Mutating an antibody Fv against an HMA domain-containing protein

The target is an HMA domain-containing protein from Rhodothermales: MDTQTPDTLRFGIEGMTCGGCVASATRALERTPGVTVEQLTLDGPAIVRLADGADQNTVRGAVEGAGFQAVFDAE

The starting Fv, with VH and VL each numbered sequentially, is: VH: EVQLVESGGGLVQPGRSLKLSCLASGSTSRIGSMKWIRQAPGKGLEWVASINSDGSKTYYADTVKGRFTISRDNARNTLYLQMTSLRSEDTALYYCAAKVFSRFEGSKEFWGPGTVVTVSS VL: EIVLTQSPTTMAASPGEKVTLNCLASSSVDIITWYQQKSGASPKLWIYGTSNLASGVPNRFSGSGSGTSYSLAISSMEAEDVATYYCLHIGQNNQQTFGAGTKLELK

Co-folded model of the target and the binder:
Amino acid sequence: MDTQTPDTLRFGIEGMTCGGCVASATRALERTPGVTVEQLTLDGPAIVRLADGADQNTVRGAVEGAGFQAVFDAE
Amino acid sequence: EVQLVESGGGLVQPGRSLKLSCLASGSTSRIGSMKWIRQAPGKGLEWVASINSDGSKTYYADTVKGRFTISRDNARNTLYLQMTSLRSEDTALYYCAAKVFSRFEGSKEFWGPGTVVTVSS
Amino acid sequence: EIVLTQSPTTMAASPGEKVTLNCLASSSVDIITWYQQKSGASPKLWIYGTSNLASGVPNRFSGSGSGTSYSLAISSMEAEDVATYYCLHIGQNNQQTFGAGTKLELK
Repeated sequence: MDTQTPDTLRFGIEGMTCGGCVASATRALERTPGVTVEQLTLDGPAIVRLADGADQNTVRGAVEGAGFQAVFDAE
Repeated sequence: EVQLVESGGGLVQPGRSLKLSCLASGSTSRIGSMKWIRQAPGKGLEWVASINSDGSKTYYADTVKGRFTISRDNARNTLYLQMTSLRSEDTALYYCAAKVFSRFEGSKEFWGPGTVVTVSS
Repeated sequence: EIVLTQSPTTMAASPGEKVTLNCLASSSVDIITWYQQKSGASPKLWIYGTSNLASGVPNRFSGSGSGTSYSLAISSMEAEDVATYYCLHIGQNNQQTFGAGTKLELK
């Protein structure tokens, strides 16, 4: 059974339909305590580092607050 | 691993309708957005339509807008393309593609073998 | 609307040669996606985010570019690299535009 490292989360973002959407999602995630963006592209996975008690729900909240949808692997 | 199999293609006259299906099997709980891409004989790839993971957002190429409807039934793991007012220019092999997420690997993209639609009088 | 112009239309390379395939956008874009399609097969995601190799893609492949000019390179051509390569842009309102493709052949 493969597990994600405790401080990295890989997920998808849907609804990014404009040229500035990657920047908007990145800003929303970077403003979120305990969340650092490692990778975010329209055509690939989003990758963030988590610290200070941030978790999947924290990331979902940031992404949805920016107007997009976060999609996670089912646990 | 996800396998995609398209069906519903065939020979139809211009102006008629056809509904394509794409059945997903395997690790289907990880399927995110899905799309239809077509390829006319001897030609390149053309995006047709996309749909997000819960089906709430749909997007269409200008060439099919108003004539085609993409939808999905997640309980049946099936993607659909309802095509109406078909034209000879719609003749192509229609591929279904799905983005699949893993928290360990990020995302992968799977494609079916396609289903042939021929619009000819 | 963004138009992607791929050049050359067809290219032949000998084993071991460096190959560069070009994708020119009609106006500035942030990223380009690349697909590989072998004859008789479905396309495969090859490069995403301009420069990230998809899973299973050999390290001899690379992607680069910015603004309007993007490329896919193969540092040393192999027989298995024979395919047609398409660039793709995903733009406003999820509009997706493919280039016409470059057919890469073995010389």

All structures and binding effects described here come from computation, not experiment.

The first step is VH R103N, in CDR-H3. The arginine lies against target D73 and E75, forms a salt bridge with E75, and makes backbone hydrogen bonds to target Q4 and D73. The mutation is expected to reduce affinity, so the starting design remains the reference, the best design so far. The variant cannot be placed reliably, perhaps because short, neutral asparagine cannot complement this acidic stretch.

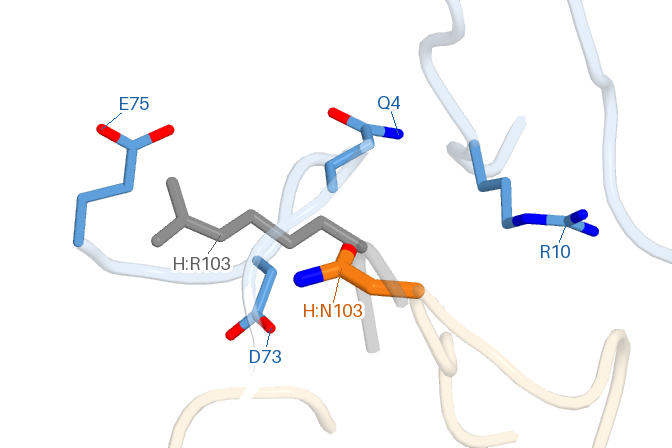
VH R103N is shown near target Q4, R10, D73 and E75, with the old side chain gray, the new one orange and target residues blue. Throughout, dashed lines are the polar contacts of just the one model drawn; a bond that most other predictions lack is treated as absent in the text.

Step two, VH G106F, adds a ring to CDR-H3 where glycine only grazes target R10 and P45. Predicted affinity is essentially unchanged, and the reference stands. The phenylalanine rests on target R10, but VH F101 loses contact with target F11, so gain and loss may cancel.

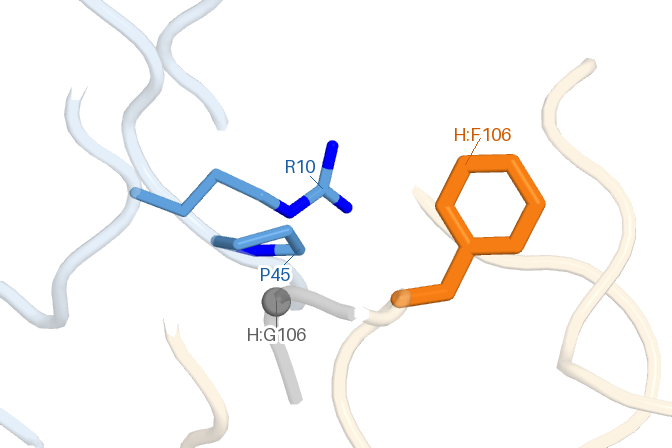
VH G106F is shown with target R10 and P45.

Step three pairs VH F101Y with VL Y48V. The CDR-H3 phenylalanine covers target F11 and G12, and the framework tyrosine lies along target D43, G44 and P45. By the model, the variant is about as likely to bind as the reference, and it is not kept. In a shifted pose, VH Y101 meets target G12, I13, E14 and V71 and hydrogen-bonds to the I13 backbone. VL V48 retains only target D43, to which VL T33 loses its hydrogen bond. New VH contacts may offset the VL losses.

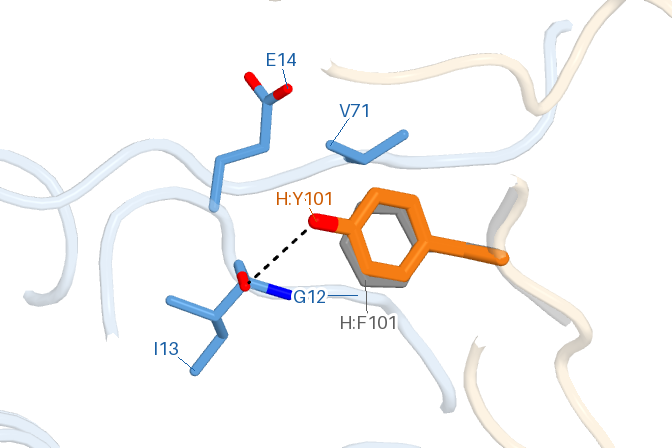
VH F101Y is shown in the new pose with target G12, I13, E14 and V71.

In step four, VL D30I replaces a CDR-L1 aspartate that brushes target G19. Affinity is expected to fall, and the aspartate stays. No dependable binding geometry emerges, a result that so faint a contact does not explain.

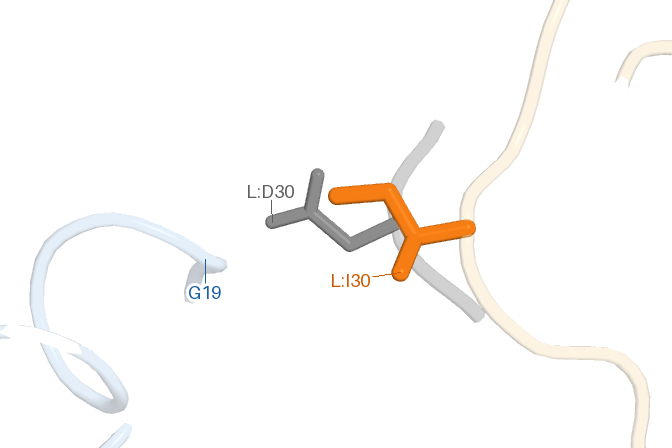
VL D30I is shown beside target G19.

Step five, VH R103Y, again changes the arginine that pairs with target E75. The model makes this variant less likely to bind, and it is set aside. Its position on the target is uncertain. Tyrosine offers bulk and hydrogen bonding, which suggests that positive charge is what both it and asparagine lack.

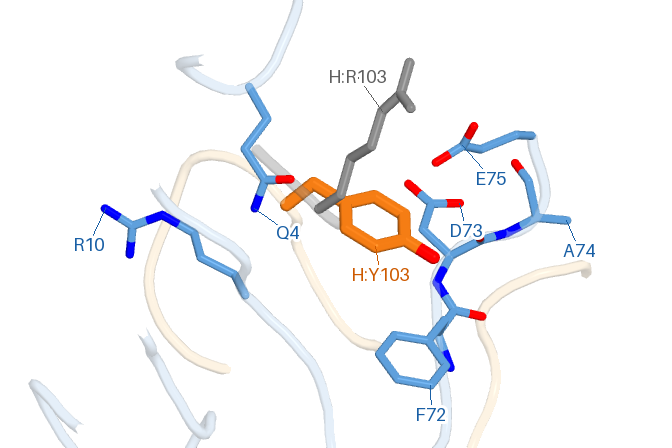
VH R103Y is overlaid on the reference pose near target Q4, R10, D73 and E75.

Step six combines VH D54Q, in CDR-H2, with VH G106W. The aspartate lightly touches target Q69, and the glycine skirts target R10 and P45. Together the mutations are expected to reduce affinity, and neither is retained. The complex has no well-defined arrangement. Crowding by tryptophan is plausible, but its effect cannot be separated from that of the glutamine.

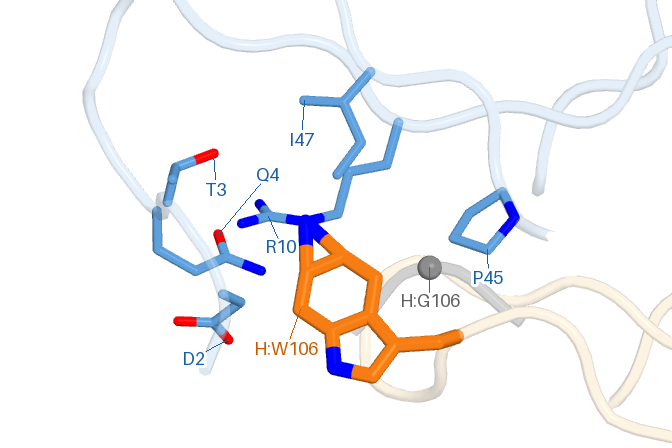
VH G106W is shown among target residues including Q4, R10, P45 and I47.

Step seven, VH S29G, removes a CDR-H1 side chain at a position that just reaches target A74. This is expected to enhance affinity greatly, and the variant becomes the reference. The glycine itself only grazes target D73. Its neighbor VH R30, however, exchanges a salt bridge with target D73 for packing against target F72 and a hydrogen bond to that residue's backbone, while VH S53 loses a hydrogen bond to target Q69. Glycine's backbone freedom probably lets the loop seat the arginine more favorably.

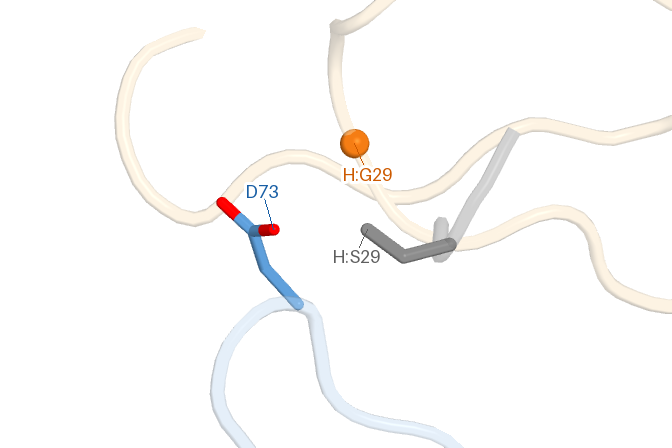
VH S29G is shown in the new pose with target D73.

Step eight makes VL Q92D and VL N94A in CDR-L3. In the reference, both residues brush target T17, and the glutamine also brushes target G19. The variant is more likely to bind, by the model, and both mutations join the reference. VL D92 hydrogen-bonds to the backbone of target G19, VL A94 stays peripheral, and VL T33 gains packing against target D43. A carboxylate is a good partner for a loop's backbone NH, which may explain the gain, although neither mutation is tested alone.

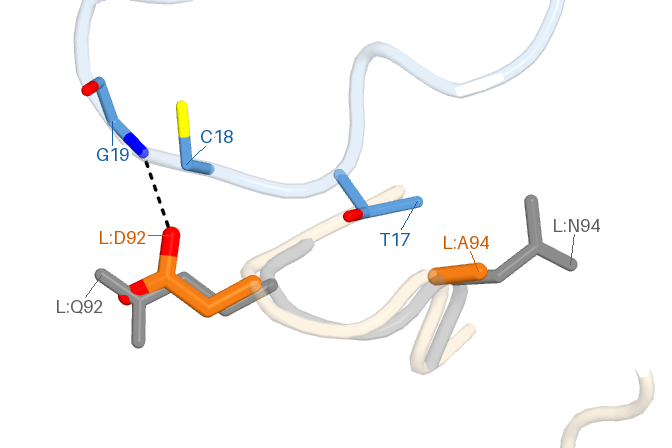
VL Q92D and VL N94A are shown with target T17, C18 and G19.

In step nine, VH G29S and VL D92Q replace the glycine near target D73 and the aspartate bonded to target G19. A large reduction in affinity is expected, so the reference holds. The serine grazes target A74, the glutamine grazes target T17 and C18 without the G19 bond, and VL T33 loses its packing on target D43. This agrees with the two preceding steps without showing how the cost divides.

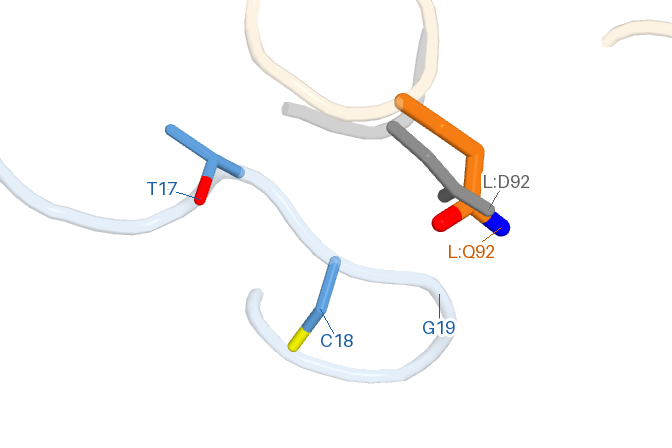
VL D92Q is shown with target T17, C18 and G19.

Step ten is VH D54H, at the aspartate on the fringe of target Q69. The modelled likelihood of binding hardly moves, and the mutation is not adopted. Histidine finds no lasting target contact, suggesting that this position contributes little directly.

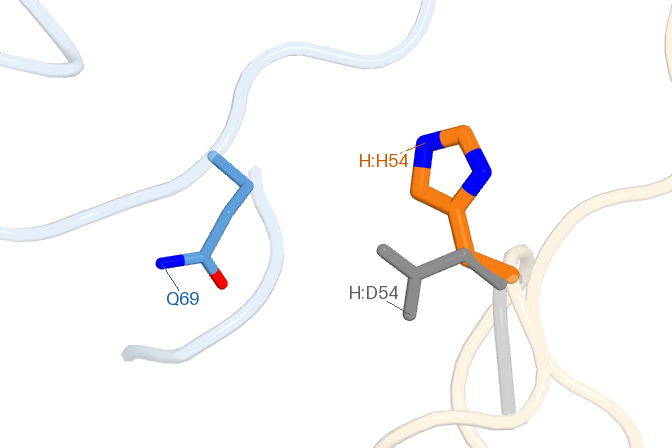
VH D54H is shown near target Q69.

Step eleven alters CDR-L1 with VL I31D and VL T33V. The isoleucine sits against target L42 and D43, while the threonine both touches and hydrogen-bonds to D43. By the model, the variant is far less likely to bind, and it is dropped. VL D31 merely skims target T41 and L42, VL V33 scarcely reaches target D43, and VL Y48 loses its packing there too. Valine cannot donate the threonine's hydrogen bond, and aspartate replaces a nonpolar surface with negative charge near another carboxylate. Either could account for the loss.

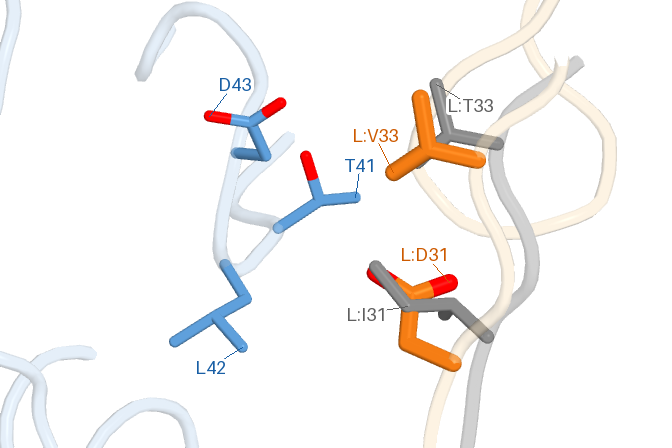
VL I31D and VL T33V are shown with target T41, L42 and D43.

Step twelve is VL Y48K. The tyrosine spans target D43, G44 and P45 and, in this reference, hydrogen-bonds to target Q39. The mutation is expected to reduce affinity sharply and is not kept. The model settles on no trustworthy complex. Despite the nearby acid, flexible, charged lysine may be a poor substitute for a packing surface, which valine partly preserves in step three.

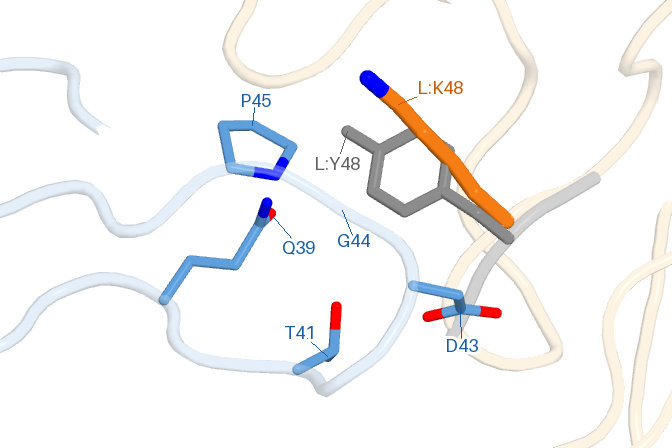
VL Y48K is overlaid on the reference pose with target Q39, T41, D43, G44 and P45.

Step thirteen joins VH R103E to VL Y48F. Here the arginine rests on target D73 and bonds to it through the backbone, while the tyrosine holds target Q39 and D43 to P45. Binding becomes much less likely, by the model, and the reference is unchanged. The pose shifts, with VH E103 packing against target R10 and making a backbone hydrogen bond to it, and VL F48 keeping only target D43. Charge reversal may draw CDR-H3 away from the acidic stretch, and the missing hydroxyl may add to the cost.

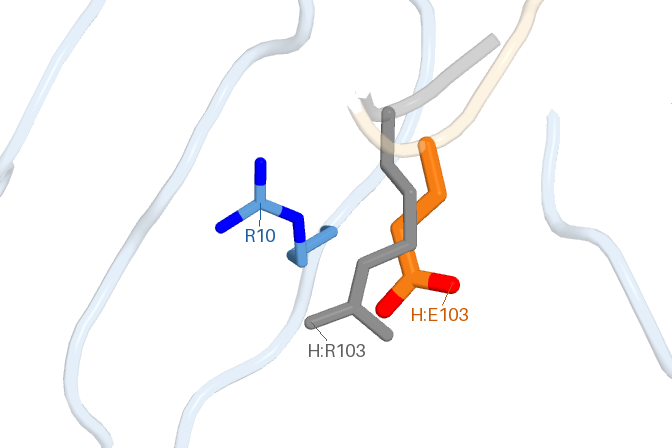
VH R103E is shown in the new pose with target R10.

Step fourteen introduces VH F104W and VH E105W at two CDR-H3 positions in glancing contact with target R10. The pair is expected to enhance affinity and is carried into the reference. Neither tryptophan does more than graze that arginine, but VH R103 gains a backbone hydrogen bond to it. The benefit may therefore come through loop shape, and it cannot be assigned to either mutation.

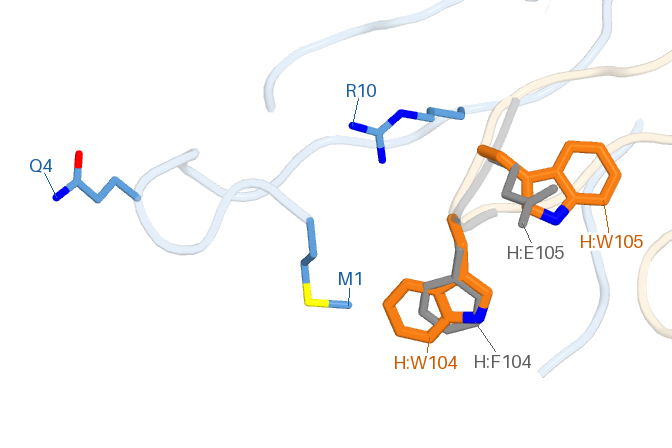
VH F104W and VH E105W are shown with target M1, Q4 and R10.

In step fifteen, VH F101M replaces the ring that now covers target F11, G12 and V71. The model finds the variant far less likely to bind, so phenylalanine stays. Methionine keeps target G12 and V71 but misses F11. VH R30 also releases target F72, and VL Y48 loses its bond to target Q39. A flat, rigid ring seems to steady contacts beyond its own.

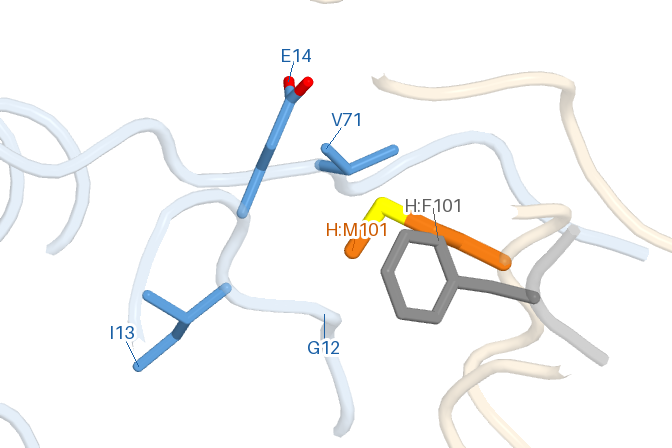
VH F101M is shown in the new pose with target G12, I13, E14 and V71.

Step sixteen, VH R103L, changes an arginine whose contacts are now backbone hydrogen bonds to target R10 and D73. It is expected to reduce affinity greatly and is discarded. No convincing placement is found. Leucine could in principle make the same backbone bonds, so the contacts alone do not explain this. Attraction to the nearby acidic residues, or an influence on loop shape, would fit all four replacements of this arginine.

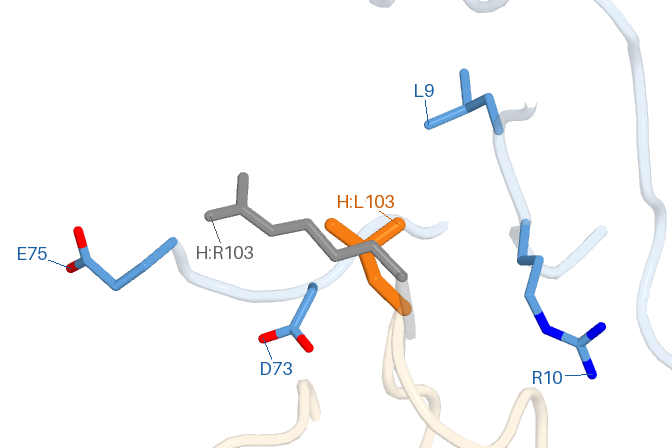
VH R103L is shown with target L9, R10, D73 and E75.

Step seventeen combines VH Y59L with VH F101W. The CDR-H2 tyrosine leans on target T17, and the phenylalanine on target F11, G12 and V71. Predicted affinity drops steeply, and neither mutation is kept. VH L59 has no persistent partner, whereas VH W101 keeps the old contacts and adds target G44 and P45. The lost T17 contact, strain from the larger ring, or both may outweigh the extra packing.

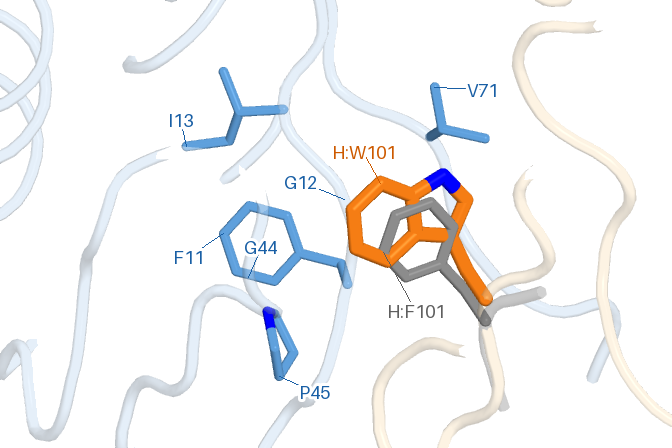
VH F101W is shown with target F11, G12, I13, G44, P45 and V71.

Step eighteen is VH W104Y, where the tryptophan lightly touches target R10. Affinity is expected to stay about level, and the reference is retained. Tyrosine makes the same faint contact, while VH R30 gains packing against target D73. The position appears to accept either ring.

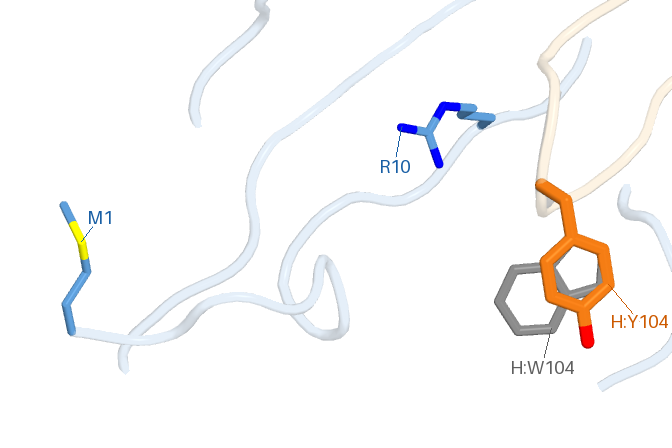
VH W104Y is shown with target M1 and R10.

The best design is the reference from step fourteen, carrying VH S29G, F104W and E105W with VL Q92D and N94A. By the model, it is far more likely to bind than the starting Fv, and its interface is predicted with confidence. Its sequence is: VH: EVQLVESGGGLVQPGRSLKLSCLASGSTGRIGSMKWIRQAPGKGLEWVASINSDGSKTYYADTVKGRFTISRDNARNTLYLQMTSLRSEDTALYYCAAKVFSRWWGSKEFWGPGTVVTVSS VL: EIVLTQSPTTMAASPGEKVTLNCLASSSVDIITWYQQKSGASPKLWIYGTSNLASGVPNRFSGSGSGTSYSLAISSMEAEDVATYYCLHIGDNAQQTFGAGTKLELK

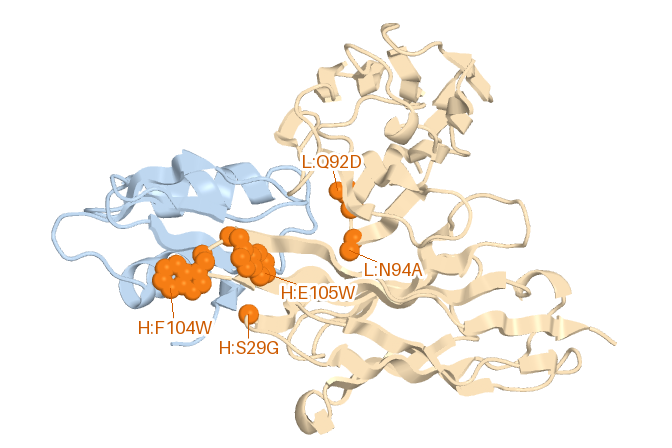
The whole final complex is shown with the target pale blue, the binder pale orange and the side chains that differ from the start as orange spheres.

Against this target, the predictions favor an aromatic ring at VH 101, where phenylalanine covers target F11, G12 and V71, and arginine at VH 103 near the acidic end of the target chain. They favor glycine at VH 29, apparently so that VH R30 can engage target F72. Around target L42 to P45, they favor nonpolar packing from VL I31, a hydrogen-bond donor at VL T33 and the ring of VL Y48, which also bonds to target Q39. VH S33 and S53 hold target E14, while VH Y59 and VL N93 hold target T17, though none of these four is varied alone. VL D92 with A94, and VH W104 with W105, are favored as pairs.

The predictions argue against removing the positive charge at VH 103, and against methionine at VH 101, lysine at VL 48 and isoleucine at VL 30. They also disfavor VL I31D with T33V, VH Y59L with F101W, and VH D54Q with G106W. Added side-chain contact is not enough by itself: each predicted gain in affinity comes with a new hydrogen bond involving backbone, while the central packing is preserved.